Side-chain edits in a nanobody designed against dihydroneopterin aldolase

The target was dihydroneopterin aldolase, an enzyme of folate biosynthesis, from Bacteria division TA06. The sequence used may represent one domain of the protein.

Target sequence: MTDRLTLRGMVCYARVGLDAPERTWRQPVTIDLDIGLDLSPAGVRDAPSESIDYRVVQRRVEEIVGGSEFQLMEALAETVARSLLKEFDLHDVVVRVGKPWAARECGLDGVEVEVRRRRADVG

The binder was a 117-residue nanobody, numbered sequentially along its chain rather than by an antibody scheme.

Starting sequence: QVQLVESGGGLVQAGGSLRLSCAASGITVSTNSMAWYRQDPGKQRALVARITIDGNTIYDDSVKGRFTISRDNAKNTVHLQMNSLKPEDTAVYYCNAESLKSMRQYWGQGTQVTVSS

In silico complex, binder last:
């Protein structure tokens, strides 16, 4: 069983869509992360020098999302998951990408894709 | 153990230039996010410039065109070239590293930059 760090409700601006014109603009998407890592060093010692700064993860996700174009929400989520597993020392990650603003235009509260990847899945 | 050691600060007249350096040990500047922040008295630290692991640079609007962040990977050092300095640039400047592997931020001790009119 792996300890979890969860980041909810990140708003990123992504070029994502099936049609090329849709990809010429950045639209808001929500990103949720659930990452598996070992939290015991910071927790056991109550030591600020051992603490995890989730803003490091948040900033990197914003860079990954903003640095590319995607046709599919699934590809965006996959790219985030694979990049995090390669760059960070994580056991696994769950990435959820949503377009709540676009979904409300269609009368839905939200539309999301969720991918779950382990370090072994990337290799 | 991660250490960041800033140098190159000082007193300079308006219109002048300074080059700040941040020597890193315990962390590799080419595979982590490196930045310069400034702190004015009584305020929170504010981003001045960042260089990402992909090599993209980000600048605060007030310094665009005047400041340049760069890395020297062979020396494991990050620089901030500060040109056309203004009195408003007076602050303590801090080197910052974001370690992706450890998910931690590290800070240097800061270097004072003072720009006289």
């Amino acid at each position: 069983m792996t300890d979890r760090l969860t980041l909810r409700g990140m708003v990123c601006y992504a070029r994502v869509g099936l049609d090329a014109p849709e990809r010429t603009w950045r639209q808001p998407v929500t990103i949720d992360l659930d990452i598996g890592l070992d939290l015991s060093p910071a927790g056991v010692r109550d030591a600020p020098s051992e603490s995890i700064d989730y803003r490091v993860v948040q900033r990197r996700v914003e860079e990954i999302v903003g640095g590319s174009e995607f046709q599919l929400m699934e590809a965006l989520a996959e790219t985030v998951a694979r990049s995090l597993l390669k760059e960070f020392d994580l056991h696994d990650v769950v990435v959820r990408v949503g377009k709540p603003w676009a979904a409300r235009e269609c009368g839905l509260d939200g539309v999301e894709v969720e991918v779950r990847r382990r370090r072994a899945d990337v290799g | 153990q991660v250490q960041l050691v800033e140098s190159g600060g000082g007193l300079v007249q308006a219109g002048g230039s300074l080059r700040l350096s941040c020597a890193a040990s315990g962390i590799t500047v080419s595979t982590n996010s490196m930045a310069w922040y400034r702190q004015d008295p009584g305020k929170q630290r504010a981003l001045v410039a960042r260089i990402t692991i992909d090599g993209n640079t980000i600048y605060d609007d007030s310094v665009k065109g005047r400041f340049t962040i760069s890395r020297d990977n062979a020396k494991n050092t990050v620089h901030l070239q500060m040109n056309s300095l203004k009195p408003e640039d007076t602050a303590v400047y801090y080197c910052n590293a974001e370690s992706l592997k450890s998910m931690r931020q590290y800070w240097g001790q800061g270097t004072q930059v003072t720009v006289s009119s």

The site on the target comprised helical residues (S49, E50, V56, V57, R59, R60, E63, G67, E87), strand residues (L5, L37) and loop residues (S51, I52, D53, F88, D89, L90). The starting binder met it with CDR2 and CDR3. All structures and changes in binding were computed, not measured. Each mutant was built from, and compared with, the best design up to that point, called the reference.

Checked in silico, E98R in CDR3 looked like a large downgrade. The binder's E98 had lain against target V56 and R59 and formed a salt bridge with R59. With arginine there, no reliable pose was obtained. The edit replaced the acidic partner of R59 with another positive charge, so repulsion was a likely cause.

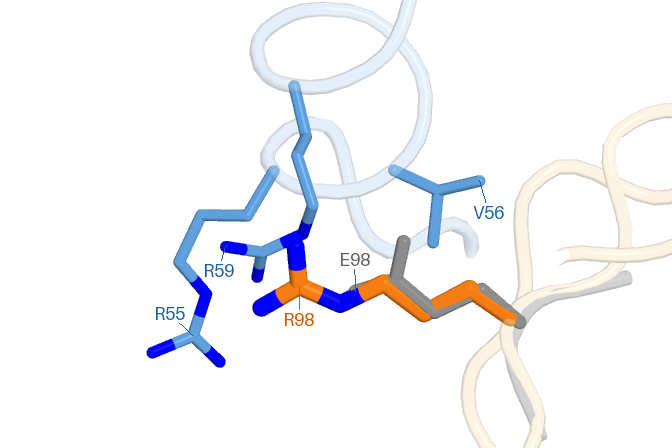
E98R laid onto the earlier design's pose, with the old side chain in gray, the new one in orange and target R55, V56 and R59 in blue. Here and below, any dashes link polar atoms that lie close in one sampled model; the text goes by what most predictions agree on, which may be fewer bonds.

I53V in CDR2 together with S99A in CDR3 produced tighter predicted binding than the reference. The binder's I53 had rested on target R60 and E87, which the shorter valine only grazed, while position 99 made marginal contact with target V56 both before and after. Elsewhere, binder K101 gained a main-chain hydrogen bond with the backbone of target D89. The smaller side chains may have let CDR3 settle more closely, but neither edit could be credited alone. Both were carried forward.

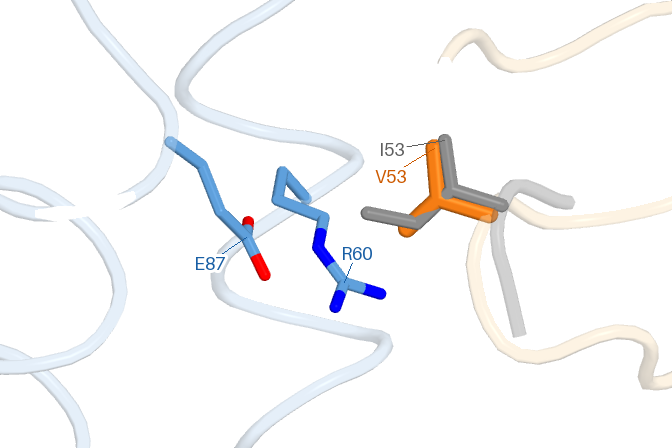
I53V shown with target R60 and E87.

After R50Q in CDR2, the predicted affinity was lower. The binder's R50 had lain against target R59, despite their like charges, whereas glutamine formed a hydrogen bond with target E63. Removing an apparent repulsion thus brought no net gain. The long, positive arginine may have been more useful near the acidic E63 than it was costly beside R59.

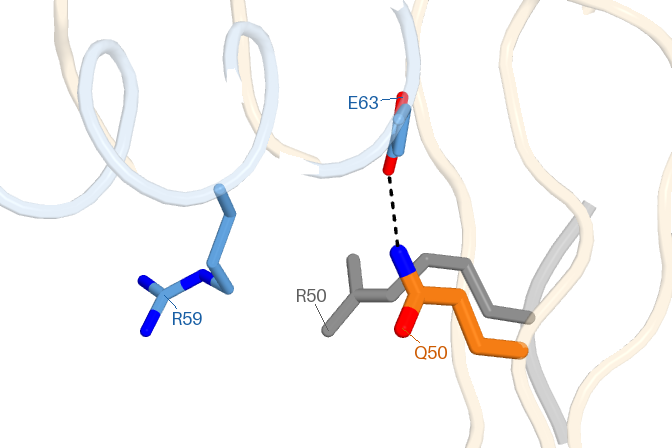
R50Q shown with target R59 and E63.

In the K101I mutant, predicted recognition of the target was far poorer than in the reference. This CDR3 lysine had bonded to target D89 through the backbone, and the mutant could not be placed with confidence. Isoleucine can make the same bond in principle, so the contact alone did not explain the result. Its branching may have disturbed the loop, or lysine's charge may have mattered near the acidic D89.

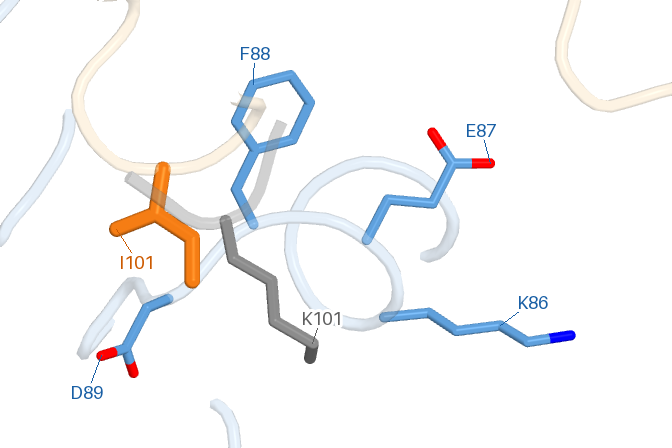
K101I laid onto the earlier design's pose, with target K86, E87, F88 and D89.

The modelled binding of the D54G mutant fell far short of the reference. In CDR2, D54 had formed a salt bridge with target R60 while lying near the like-charged target E87. Glycine offered no side chain to either, and no dependable pose emerged. The salt bridge probably outweighed any repulsion from E87, although glycine may also have loosened the loop.

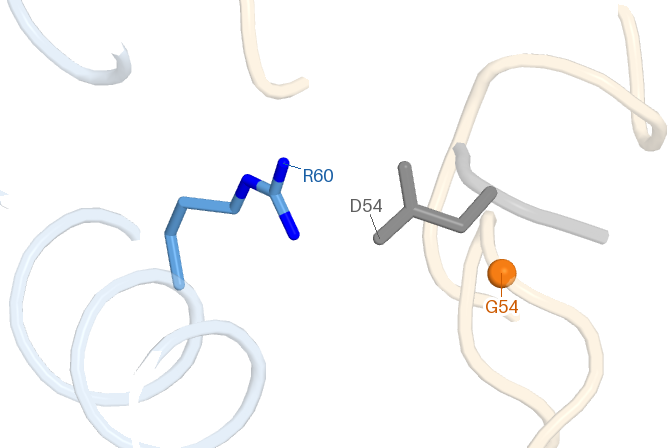
D54G shown with target R60.

Evaluated computationally, E98L appeared to be a downgrade. Leucine kept the glutamate's packing against target V56 and R59 but could not form the salt bridge. The binder's framework residue Y37 gained a hydrogen bond to R59, which apparently did not compensate. The loss was milder than with arginine, consistent with a position where a negative charge helped and a positive one did harm.

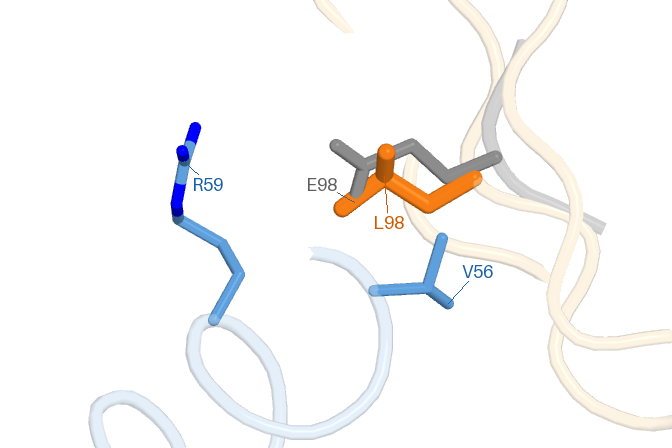
E98L shown with target V56 and R59.

M103L in CDR3 produced much looser predicted binding than the reference. The methionine had nestled among target L37, I52, V57, F88 and L90, with its backbone hydrogen-bonded to that of target D53. The leucine mutant yielded no trustworthy pose. Since both residues are hydrophobic, shape was the likelier issue: a slender, flexible methionine can enter spaces that exclude a branched leucine.

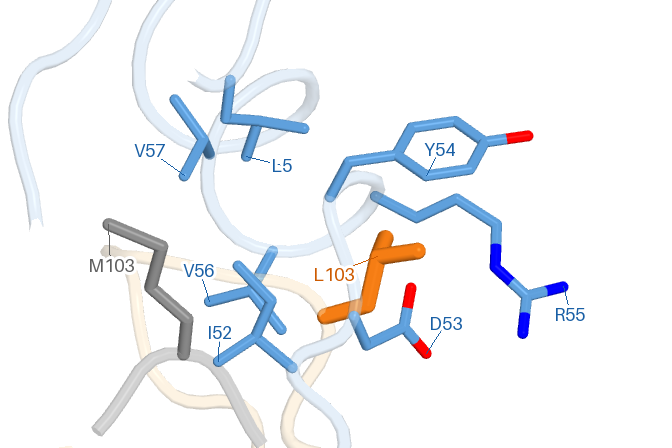
M103L laid onto the earlier design's pose, with target residues including L5, I52, D53 and V57.

After L100D, also in CDR3, the computed affinity was far lower. The binder's L100 had been in close contact with target E87 and F88, and with aspartate the binding pose was unresolved. The edit presumably removed a nonpolar surface from the F88 ring and brought a carboxylate close to that of E87.

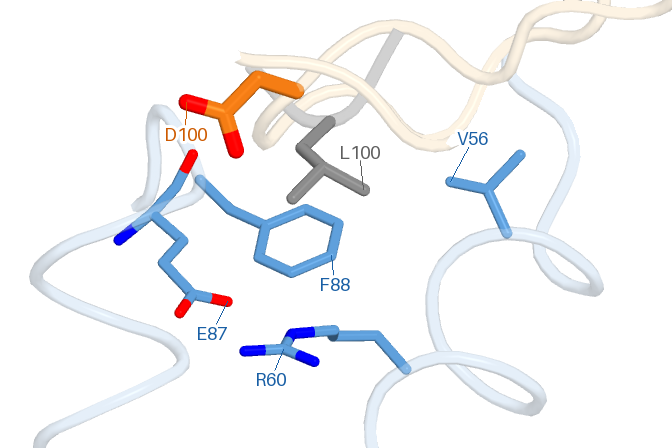
L100D laid onto the earlier design's pose, with target V56, R60, E87 and F88.

In the E98D mutant, predicted recognition was improved over the reference. Aspartate kept the salt bridge with target R59 and the contact with target V56, although it no longer packed against R59. Binder M103 also shifted, gaining target L5 and losing target L37. The shorter acid may have held the same charge pair with less conformational freedom to give up. E98D was carried forward.

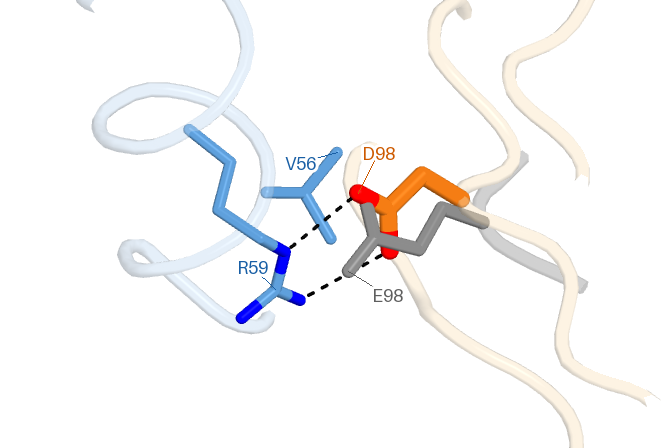
E98D shown with target V56 and R59.

The mutant combining D98I and Q105G, both in CDR3, was predicted to underperform the reference by a wide margin. Binder D98 had paired with target R59 and touched target V56, and binder Q105 had hydrogen-bonded to target D53. The new residues could make neither polar interaction, and no convincing pose was found. Losing the acid was probably costly, as with E98L, but the share due to each edit was unknown.

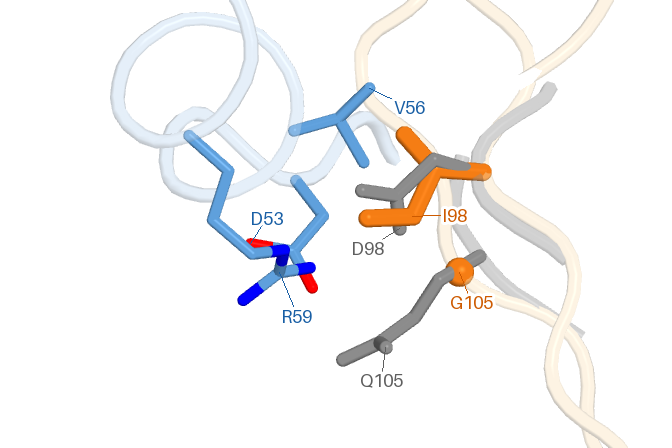
D98I and Q105G laid onto the earlier design's pose, with target D53, V56 and R59.

Checked in silico, S33Q in CDR1 looked essentially neutral. The serine had scarcely reached target E63, whereas glutamine hydrogen-bonded to it. Binder I58 also came to rest on E63, while M103 lost target L5. The cost of ordering a long, flexible side chain may have offset the new contacts. The edit was not retained.

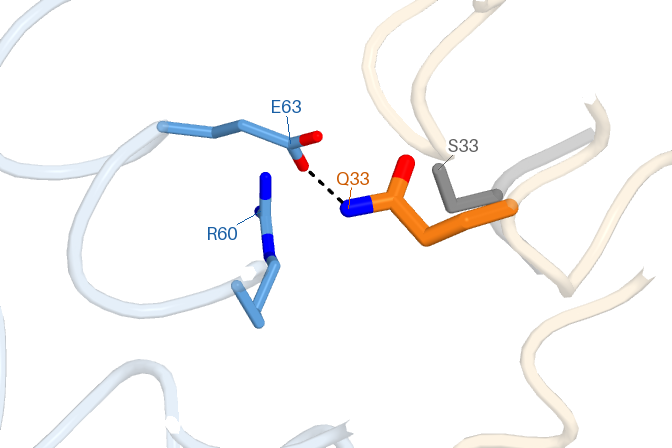
S33Q shown with target R60 and E63.

D54E together with D98N produced much weaker predicted binding than the reference. Binder E54 preserved the salt bridge with target R60 and remained near target E87. Binder N98 still touched target V56 but lost the salt bridge with target R59, and M103 moved from target L5 back to L37. Neutralizing position 98 was the more evident explanation, though a penalty from the longer acid at 54 could not be excluded.

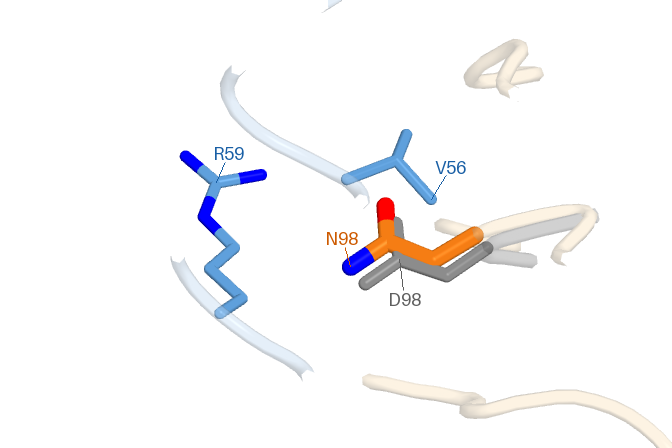
D98N shown with target V56 and R59.

After R50F, the predicted affinity was far lower. In the reference of this stage, binder R50 formed a salt bridge with target E63 while still lying near target R59. Phenylalanine made no lasting contact, and the pose shifted. Binder R104 lost its salt bridge with target E50 and its hydrogen bond to the backbone of target S51, and M103 lost target L5. Taken with R50Q, this suggested that pairing with E63 helped position the binder, a role that a neutral amide filled only partly and an aromatic ring not at all.

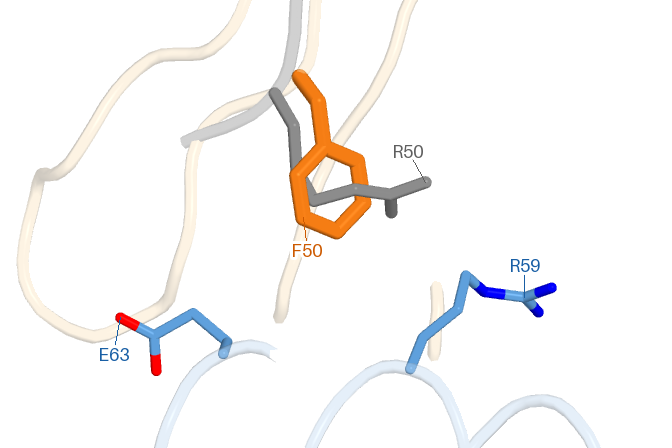
R50F shown with target R59 and E63.

In the S33K mutant, modelled recognition was poorer than in the reference. Where serine had lightly touched target E63, lysine formed no salt bridge and instead lay near the like-charged target R59. Binder R50 moved away from R59, and M103 lost target L5. The added positive charge probably fitted poorly in a region that already held arginines from both proteins.

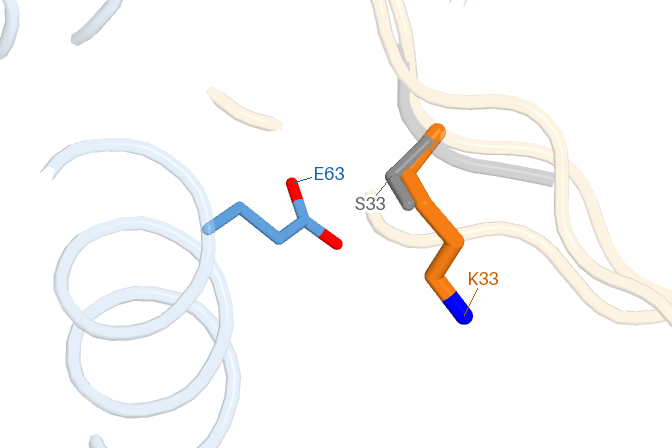
S33K shown with target E63.

The S33T mutant was predicted to outperform the reference. Threonine turned the serine's marginal contact with target E63 into a hydrogen bond, although M103 lost target L5 and binder R104 lost its salt bridge with target E50. Glutamine had also bonded to E63 without a gain, so the advantage may have come from holding the donor on a short, more rigid side chain. S33T was carried forward.

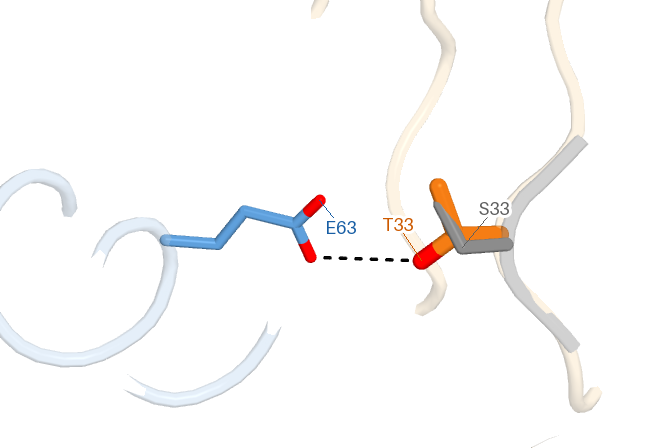
S33T shown with target E63.

Assessed computationally, K101P looked like a severe downgrade. The backbone of binder K101 was by then hydrogen-bonded to the backbones of target E87 and D89, and the proline mutant had no reliable pose. Proline lacks an amide hydrogen and restricts the main chain. As with isoleucine, the loop may have been unable to adopt the shape needed for this pairing.

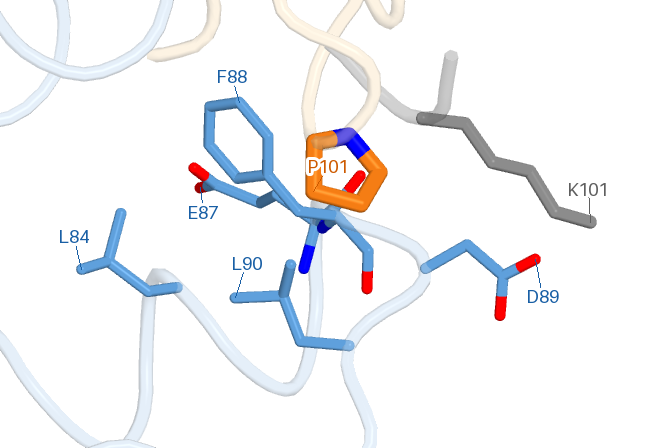
K101P laid onto the earlier design's pose, with target residues including E87, F88 and D89.

T33W together with K101R produced far looser predicted binding than the reference. Binder T33 had hydrogen-bonded to target E63, and K101 had paired with the backbone at target E87 and D89. The mutant could not be confidently positioned. Crowding by tryptophan seemed the more plausible cause, since arginine preserved lysine's charge and backbone chemistry, but neither edit was tested alone.

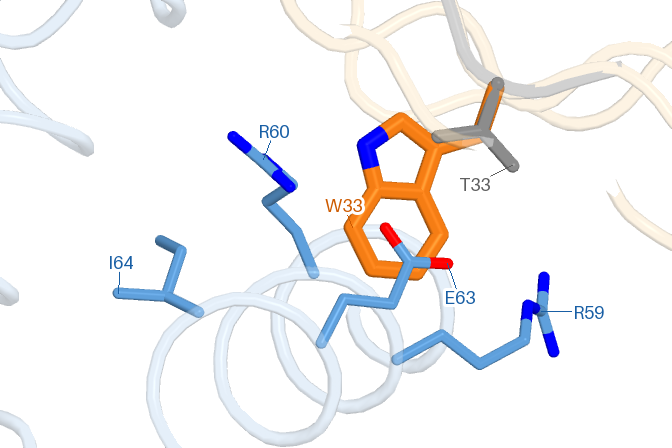
T33W laid onto the earlier design's pose, with target R59, R60, E63 and I64.

The best design overall was the S33T mutant, which carried S33T, I53V, E98D and S99A relative to the start. Its predicted binding was far better than that of the starting design, and its interface was modelled with moderate confidence.

Final sequence: QVQLVESGGGLVQAGGSLRLSCAASGITVSTNTMAWYRQDPGKQRALVARITVDGNTIYDDSVKGRFTISRDNAKNTVHLQMNSLKPEDTAVYYCNADALKSMRQYWGQGTQVTVSS

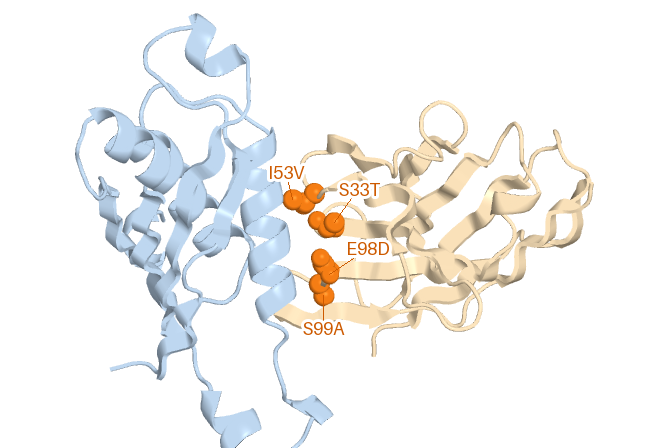
The final complex, with the target in pale blue, the binder in pale orange and the side chains that differ from the start as orange spheres.

The predictions favored a binder that answered the target's charged helical face with complementary side chains. Target R59 was best met by an acid at binder position 98, preferably aspartate, and target R60 by the aspartate at 54. Target E63 was best served by arginine at 50 and threonine at 33, with binder T52 packed against it. Valine at 53 and alanine at 99 were favored as a pair.

In CDR3, the predictions favored leucine at 100 against target R60, E87 and F88, and methionine at 103 among target I52, V57 and F88. Backbone pairing accompanied this packing, from binder K101 to target E87 and D89 and from M103 to target D53. In the final model, binder R104 and Q105 also hydrogen-bonded to the backbone of target S49 and to target R59, respectively, although neither was varied alone. The changes to avoid, according to the predictions, were loss of the acid at 54 or 98, positive charge at 33 or 98, loss of arginine at 50, an acid at 100, isoleucine or proline at 101, leucine at 103 and probably a bulky ring at 33.